# Mutating a nanobody against a Streptomyces DUF3263 protein

The target was a DUF3263 domain-containing protein from Streptomyces.

Target sequence: MTLPDPEAGSPPPPAGEPAAVPCEPSVLQTIGIRYVLAVAARNLAPSARDRVIREDLGISPTAYFQLLNALLDSVDSLKVDPVTVYRLRRIRDSRREAREGDTP

Starting nanobody, numbered sequentially along the chain: QVQLQESGGGLVQAGGSLRLSCTTSGLTSNTLALSWFRQAPGEEREFVGAILRRSGRTDYADSVKGRFTISRDNAKNTFYLQMNSLKTEDTAVYYCAAEAIDRRTPTLVVDYWGQGTQVTVSS

The predicted pose of the binder on its target:
């Protein structure tokens, strides 16, 4: 019966073996990325937006905004819809500058 | 494990119709959409259309709008690509795919593919 301690000092990783590479987005125009970006671009009121997110995407608004924030900074979304990504980034940056505000 | 299996490909005359099926198993709550792609020899794989898993909303590439329709039968774990008014340029291997959220990054990925089914449209 082997001892419960795991093997300390793992063997070195194989030279030149990269981590698994995800699918290339330029081959894959995903409907999910387009819909996540399109919902944000519509500037819906919060209750209508949350309803659309749940009904169309089937995820919580919290998960949606986590995903949206990640997509806005990703190469994958730029490959799918660069115009919308750049527009949404400008809106986000403008809101961040307003929140930075002139609080004395 | 997610598995996708296409069927229904074959030879058909231009102007004809064909229905492809994709049987799914092992889909998780992270799966947001099911998609069809195609690849002609010497070309890159191109998007054909998709269906959002929860709402059933569909979207299509411009080249197939009005001719192709995606539908589903949840009782059979199957979704379909109905292809009408087929043209010789529709000749390709057709693949079904699952699009999912990877909550760790987070991001959206196409992380599972079927093996493909050949559609050949003769003039």
């Amino acid at each position: 019966m082997t001892l419960p301690d795991p093997e300390a000092g793992s063997p070195p990783p194989p030279a030149g073996e990269p981590a698994a590479v995800p699918c290339e987005p330029s081959v894959l125009q995903t409907i999910g990325i387009r819909y996540v970006l399109a919902v944000a671009a519509r500037n819906l009121a919060p209750s209508a937006r949350d309803r659309v997110i749940r009904e169309d995407l089937g995820i919580s608004p919290t998960a949606y905004f986590q995903l949206l924030n990640a997509l806005l900074d990703s190469v994958d979304s730029l490959k799918v819809d660069p115009v919308t990504v750049y527009r949404l980034r400008r809106i986000r940056d403008s809101r961040r500058e307003a929140r930075e505000g002139d609080t004395p | 494990q997610v598995q996708l299996q296409e069927s229904g490909g074959g030879l058909v005359q231009a102007g004809g119709s064909l229905r492809l099926s994709c049987t799914t198993s092992g889909l998780t709550s992270n799966t947001l959409a099911l998609s069809w792609f195609r690849q002609a020899p010497g070309e890159e794989r191109e998007f054909v259309g998709a269906i959002l898993r929860r709402s059933g909303r569909t979207d299509y590439a411009d080249s197939v709008k009005g001719r192709f329709t995606i539908s589903r039968d949840n009782a059979k774990n199957t979704f379909y690509l109905q292809m009408n008014s087929l043209k010789t340029e529709d000749t390709a291997v057709y693949y079904c795919a699952a699009e999912a959220i990877d909550r760790r990054t987070p991001t959206l990925v196409v992380d599972y593919w079927g093996q493909g089914t050949q559609v050949t449209v003769s003039s």

All structures and outcomes here were predicted computationally, and none was tested by experiment.

## Round 1: E99->L

Binder E99, in CDR3, only grazed target Q29 through G32. With leucine there, predicted affinity rose sharply, and the mutant became the parent sequence. L99 packed against target L28 and Q29. In the shifted pose, binder R53 hydrogen-bonded to the target G58 backbone, and binder D59 traded a salt bridge with target R34 for a hydrogen bond to target Y35. A nonpolar side chain probably suited this largely hydrophobic helix better than a charge.

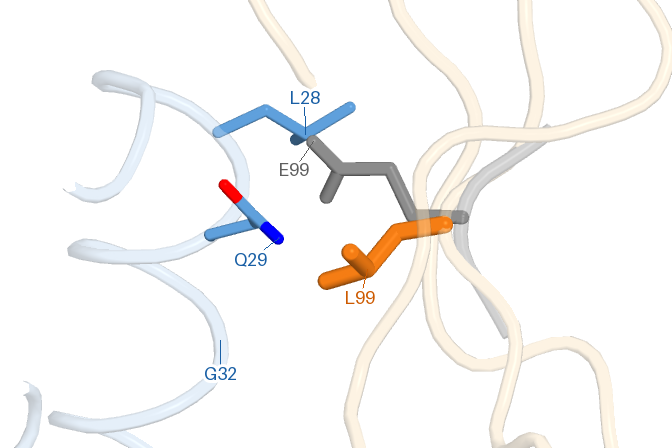
E99->L (old side chain gray, new orange) beside target L28, Q29 and G32 (blue), with the old binder superimposed on the new pose. Here and below, any dashes link polar atoms that lie close in one sampled model; only those that persist from model to model count as bonds in the text.

## Round 2: L52->S

Binder L52, in CDR2, rested against target Y35. Serine was predicted to be deleterious. It still touched Y35, but the pose moved, separating binder R57 from that ring and breaking binder R53's hydrogen bond. Serine may have been too short to support the loop's position.

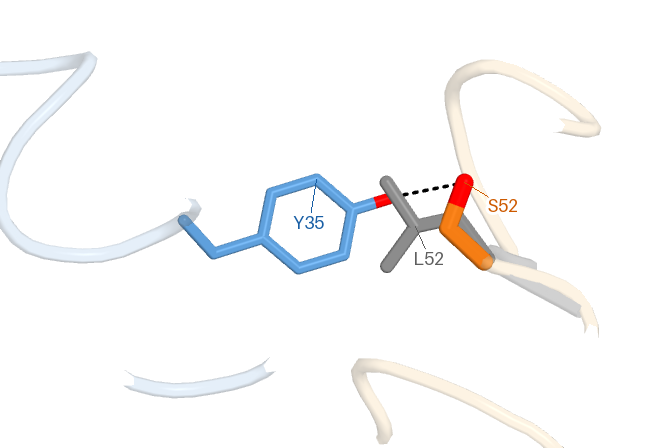
L52->S beside target Y35, with the old binder superimposed on the new pose.

## Round 3: L32->N

In CDR1, binder L32 contacted target L57. The asparagine mutant greatly underperformed in silico. N32 met target Y35 and hydrogen-bonded to the target D56 backbone, but the nanobody adopted a different pose. Losing a hydrophobic side chain perhaps destabilized the earlier arrangement.

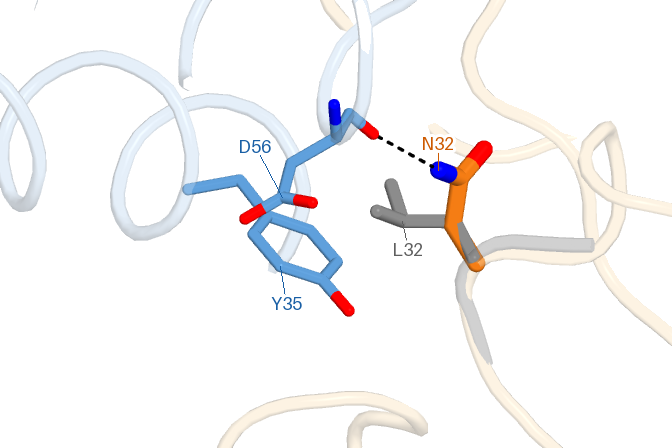
L32->N beside target Y35 and D56, with the old binder superimposed on the new pose.

## Round 4: R54->A/D111->G

Binder R54, in CDR2, lay along target E55 through G58, while binder D111, in CDR3, had no consistent partner. Predicted binding improved, and both mutations entered the parent sequence. A54 only brushed the same stretch, and G111 scarcely reached target L28. Target D56, however, gained a hydrogen bond from binder S55 and a salt bridge from binder R57. Removing arginine may have let CDR2 settle, though this round could not separate the mutations.

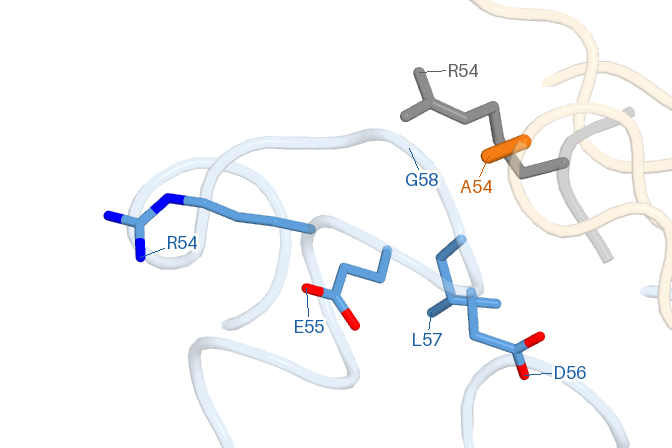
Binder R54->A beside target R54 through G58.

## Round 5: S29->T/A54->I

Binder S29, in CDR1, made slight contact with target G58, as binder A54 did with target R54 through G58. The pair was computed to be unfavorable. T29 stayed peripheral, I54 packed against target E55, and binder S55 lost its packing with target D56. Bulk at position 54 may have displaced its neighbor, but neither mutation was tested alone.

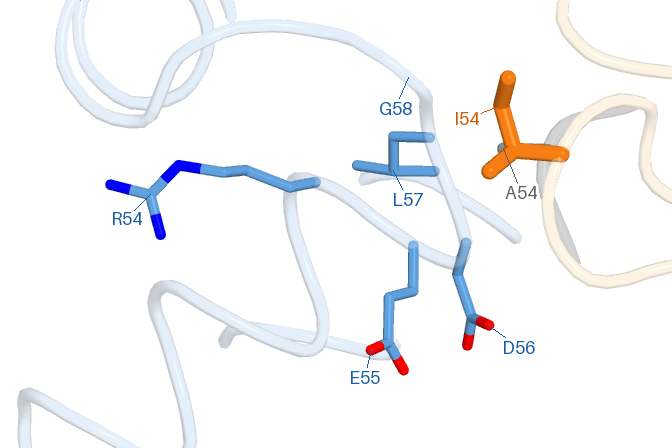
Binder A54->I beside target R54 through G58.

## Round 6: L99->I

Binder L99 now sat against target L28 and G32. Isoleucine outperformed it in silico and was carried forward. I99 contacted target L28 and I31. As the pose shifted, binder T107 reached target A70 and binder V109 reached target Q29 and G32, although binder L108 left target L67. Branching nearer the backbone probably seated CDR3 better at the same side-chain size.

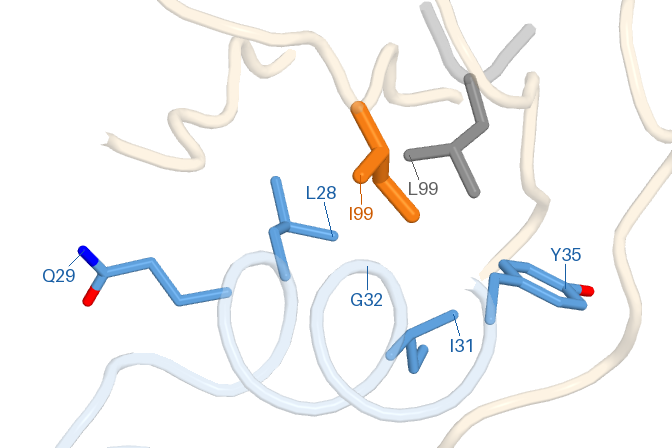
L99->I beside target L28, Q29, I31, G32 and Y35.

## Round 7: I99->M

Binder I99 touched target L28 and I31. Predicted affinity fell with methionine, which kept both partners and added target Y35 while binder T107 lost target A70. The longer, more flexible chain may have positioned CDR3 less well.

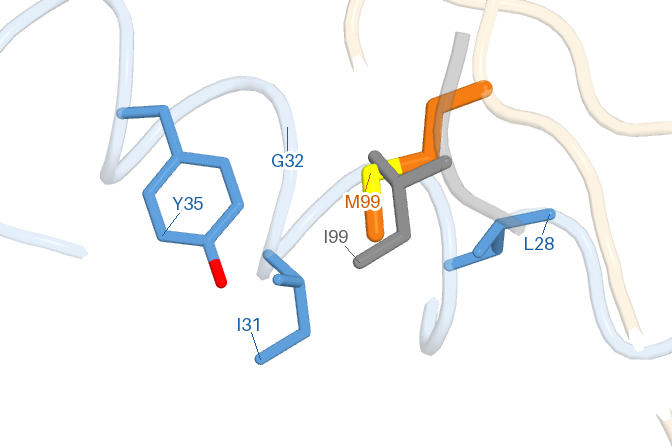
I99->M beside target L28, I31, G32 and Y35.

## Round 8: L52->Q

Binder L52 leaned on target Y35. Glutamine was predicted to be roughly neutral, so the parent sequence kept leucine. Q52 retained the ring contact. Binder L32 gained target G32 and L57, while binder S55 and D59 lost hydrogen bonds to target D56 and Y35, respectively. Together with the serine result, this suggested that size mattered more than hydrophobicity here.

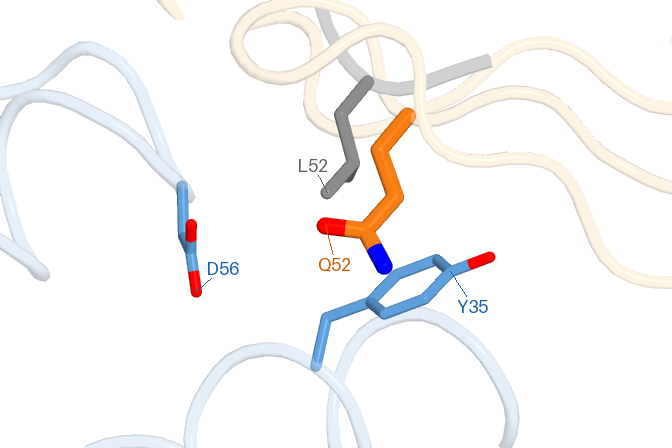
L52->Q beside target Y35 and D56.

## Round 9: A50->F

Binder A50, in CDR2, hardly reached target Y35. Phenylalanine reduced predicted binding. F50 did pack against Y35, but that tyrosine lost its contact with binder A33 and its hydrogen bond to binder D59. The added ring probably crowded out existing partners.

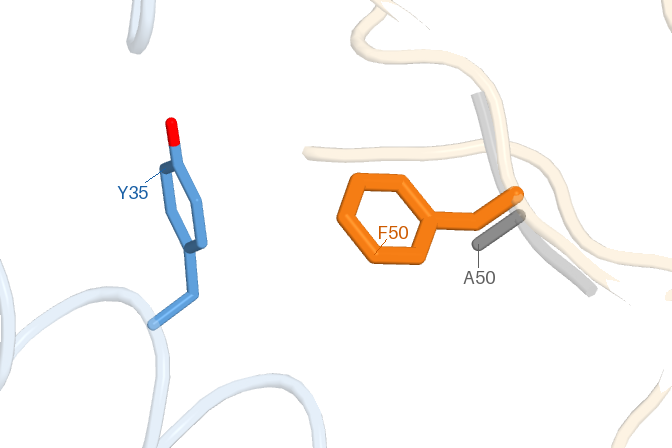
A50->F beside target Y35.

## Round 10: A33->G/L52->P

Binder A33, in CDR1, and L52 both contacted target Y35. The double mutation was predicted to be strongly deleterious. P52 kept that contact, but G33 nearly lost it, and binder R57's salt bridge and D59's hydrogen bond disappeared. Proline restricts the backbone and glycine loosens it, so either could have disturbed the loops.

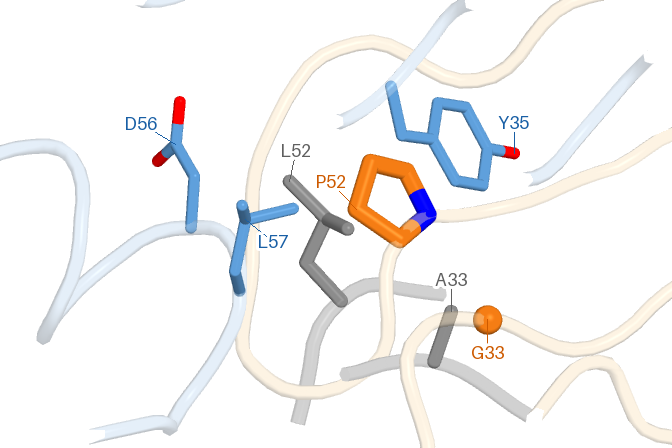
A33->G/L52->P beside target Y35, D56 and L57.

## Round 11: A54->S/I99->F

Binder A54 skimmed target R54 through G58, and binder I99 met target L28 and I31. Predicted affinity fell steeply. S54 hydrogen-bonded to the backbone of target R54 and E55, and F99 spread across target L28, I31, G32 and Y35. Meanwhile, binder A33 lost target Y35 and binder T107 lost target A70. Phenylalanine may have been too large, although serine could also have contributed.

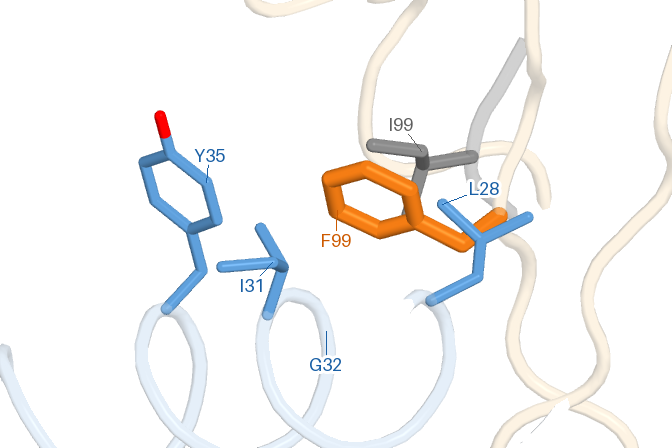
I99->F beside target L28, I31, G32 and Y35.

## Round 12: V109->T

Binder V109, in CDR3, covered target Q29, G32 and I33, and its backbone hydrogen-bonded to Q29. Threonine underperformed in silico, retaining only the G32 contact. The two side chains have similar shapes, so the likely cost was putting a hydroxyl where a methyl had faced a mostly nonpolar surface.

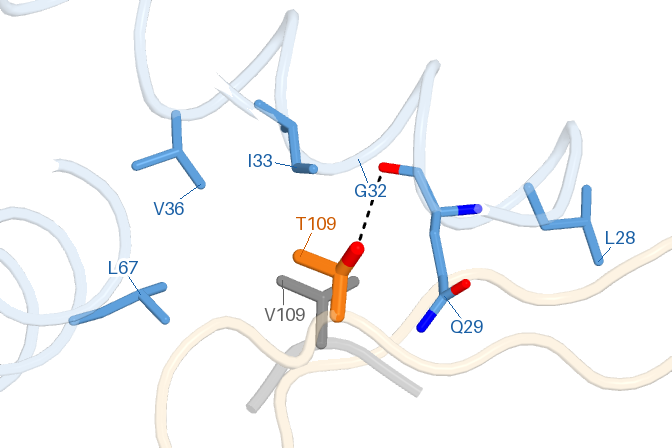
V109->T beside target L28, Q29, G32, I33, V36 and L67.

## Round 13: I101->W

In CDR3, binder I101 nestled against target I59 and L67. Tryptophan was computed to be unfavorable. It kept both contacts and added target V36, but the pose shifted, and binder A33, R53 and T107 each lost an interaction. The bulky ring probably fitted only at the expense of other parts of the interface.

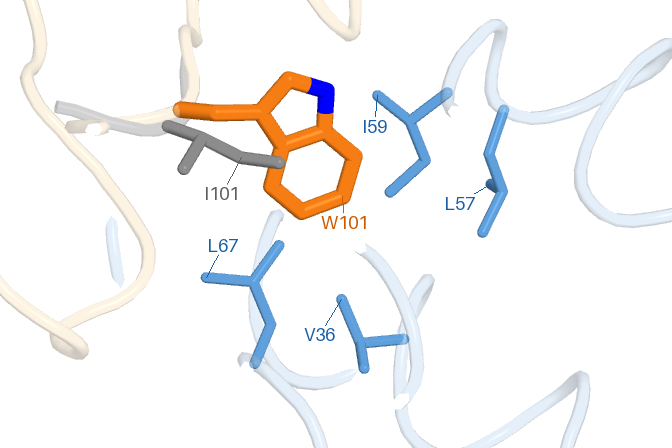
I101->W beside target V36, L57, I59 and L67.

## Round 14: S55->T

Binder S55 packed against and hydrogen-bonded to target D56, and shared a backbone-to-backbone hydrogen bond with target E55. With threonine, predicted binding was greatly reduced. T55 merely rested against E55, and binder R53 and D59 also lost their hydrogen bonds. The extra methyl may have disrupted the close geometry these polar contacts needed.

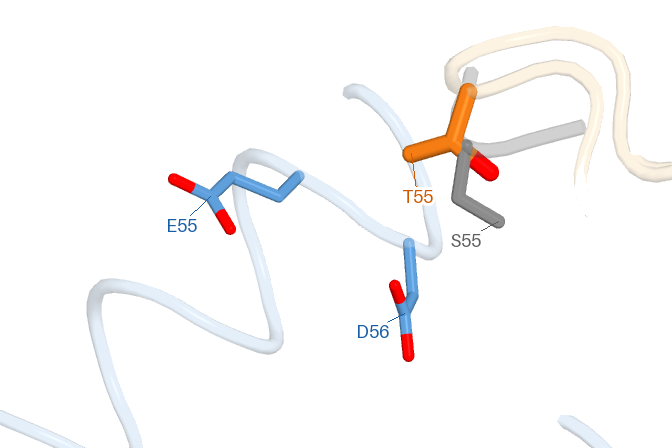
S55->T beside target E55 and D56.

## Round 15: A54->R

Binder A54 lightly touched target R54 through G58. Restoring arginine, with G111 still present, was predicted to be deleterious. It packed against target E55 and G58, but binder R53 and D59 lost their hydrogen bonds. This single reversion suggested that alanine had contributed in round 4, perhaps by leaving its neighbors room.

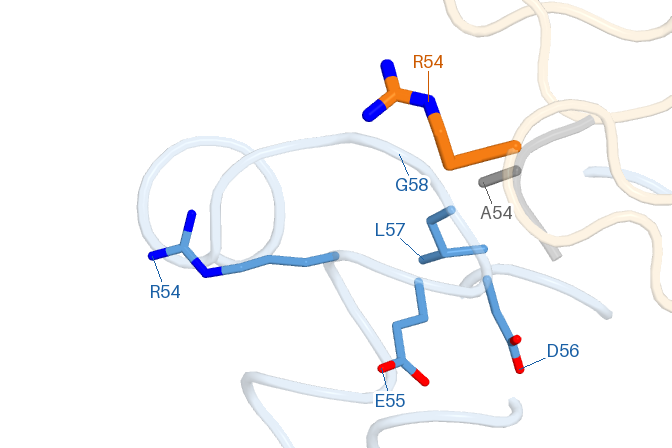
Binder A54->R beside target R54 through G58.

## Round 16: L52->M

Binder L52 again started against target Y35. Methionine left predicted binding essentially unchanged and was not adopted. M52 touched target Y35 and D56, and binder T107 exchanged target A70 for Q29, while binder D59 lost its hydrogen bond. As with glutamine, a sufficiently long side chain seemed able to stand in for leucine.

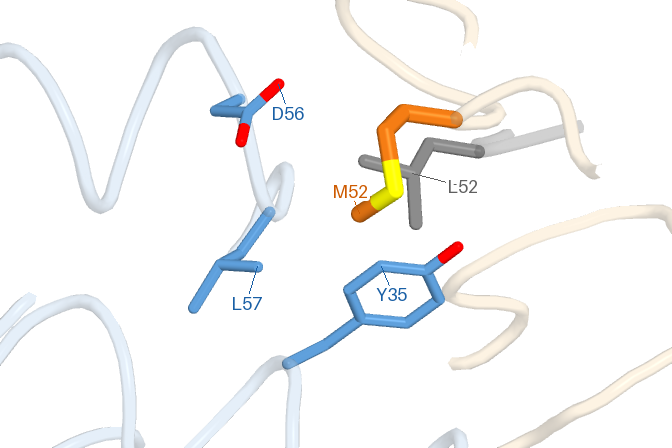
L52->M beside target Y35, D56 and L57.

## The final design

The best design came from round 6 and carried R54->A/E99->I/D111->G. It far outperformed the starting nanobody in silico, and its interface was predicted with confidence.

Final sequence: QVQLQESGGGLVQAGGSLRLSCTTSGLTSNTLALSWFRQAPGEEREFVGAILRASGRTDYADSVKGRFTISRDNAKNTFYLQMNSLKTEDTAVYYCAAIAIDRRTPTLVVGYWGQGTQVTVSS

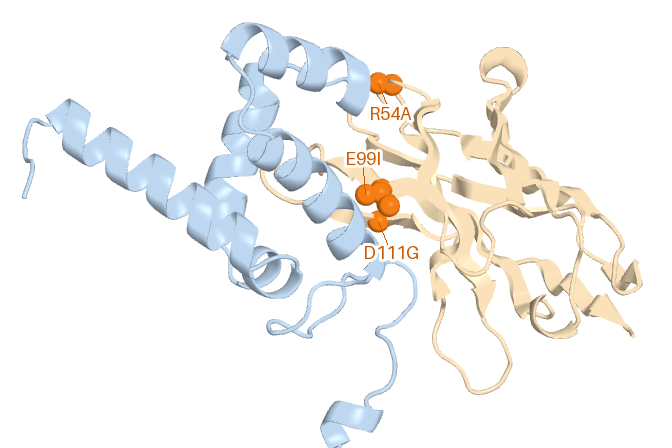
The final complex, with the target pale blue, the binder pale orange and side chains that differ from the start as orange spheres.

## What the target wanted from a binder

The predictions favored moderately sized, branched hydrophobic residues in CDR3: I99 against target L28 and I31, I101 against target I59 and L67, and V109 against target Q29, G32 and I33. Binder T107 met target Q66 and A70, and framework F37, F47 and W113 together covered target V27, L28 and I31, though these four were never varied.

In CDR2, they favored a polar network linking binder S55 and R57 to target D56, binder R53 to the target G58 backbone, and binder D59 to target Y35. Serine was preferred to threonine at binder position 55, and alanine to arginine at 54. Around target Y35, the best design kept binder A33 and A50 small, while position 52 accepted leucine, glutamine or methionine. Binder G111's own contribution was never isolated.

The predictions disfavored glutamate or methionine at binder position 99, large rings at 50 and 101, the polar replacements tried at 32 and 109, and serine at 52. Proline at 52 and phenylalanine at 99 fared poorly too, but only paired mutations tested them. Larger side chains repeatedly gained local contacts while interactions elsewhere were lost, so preserving the fit of the whole interface appeared to matter more than filling any one spot.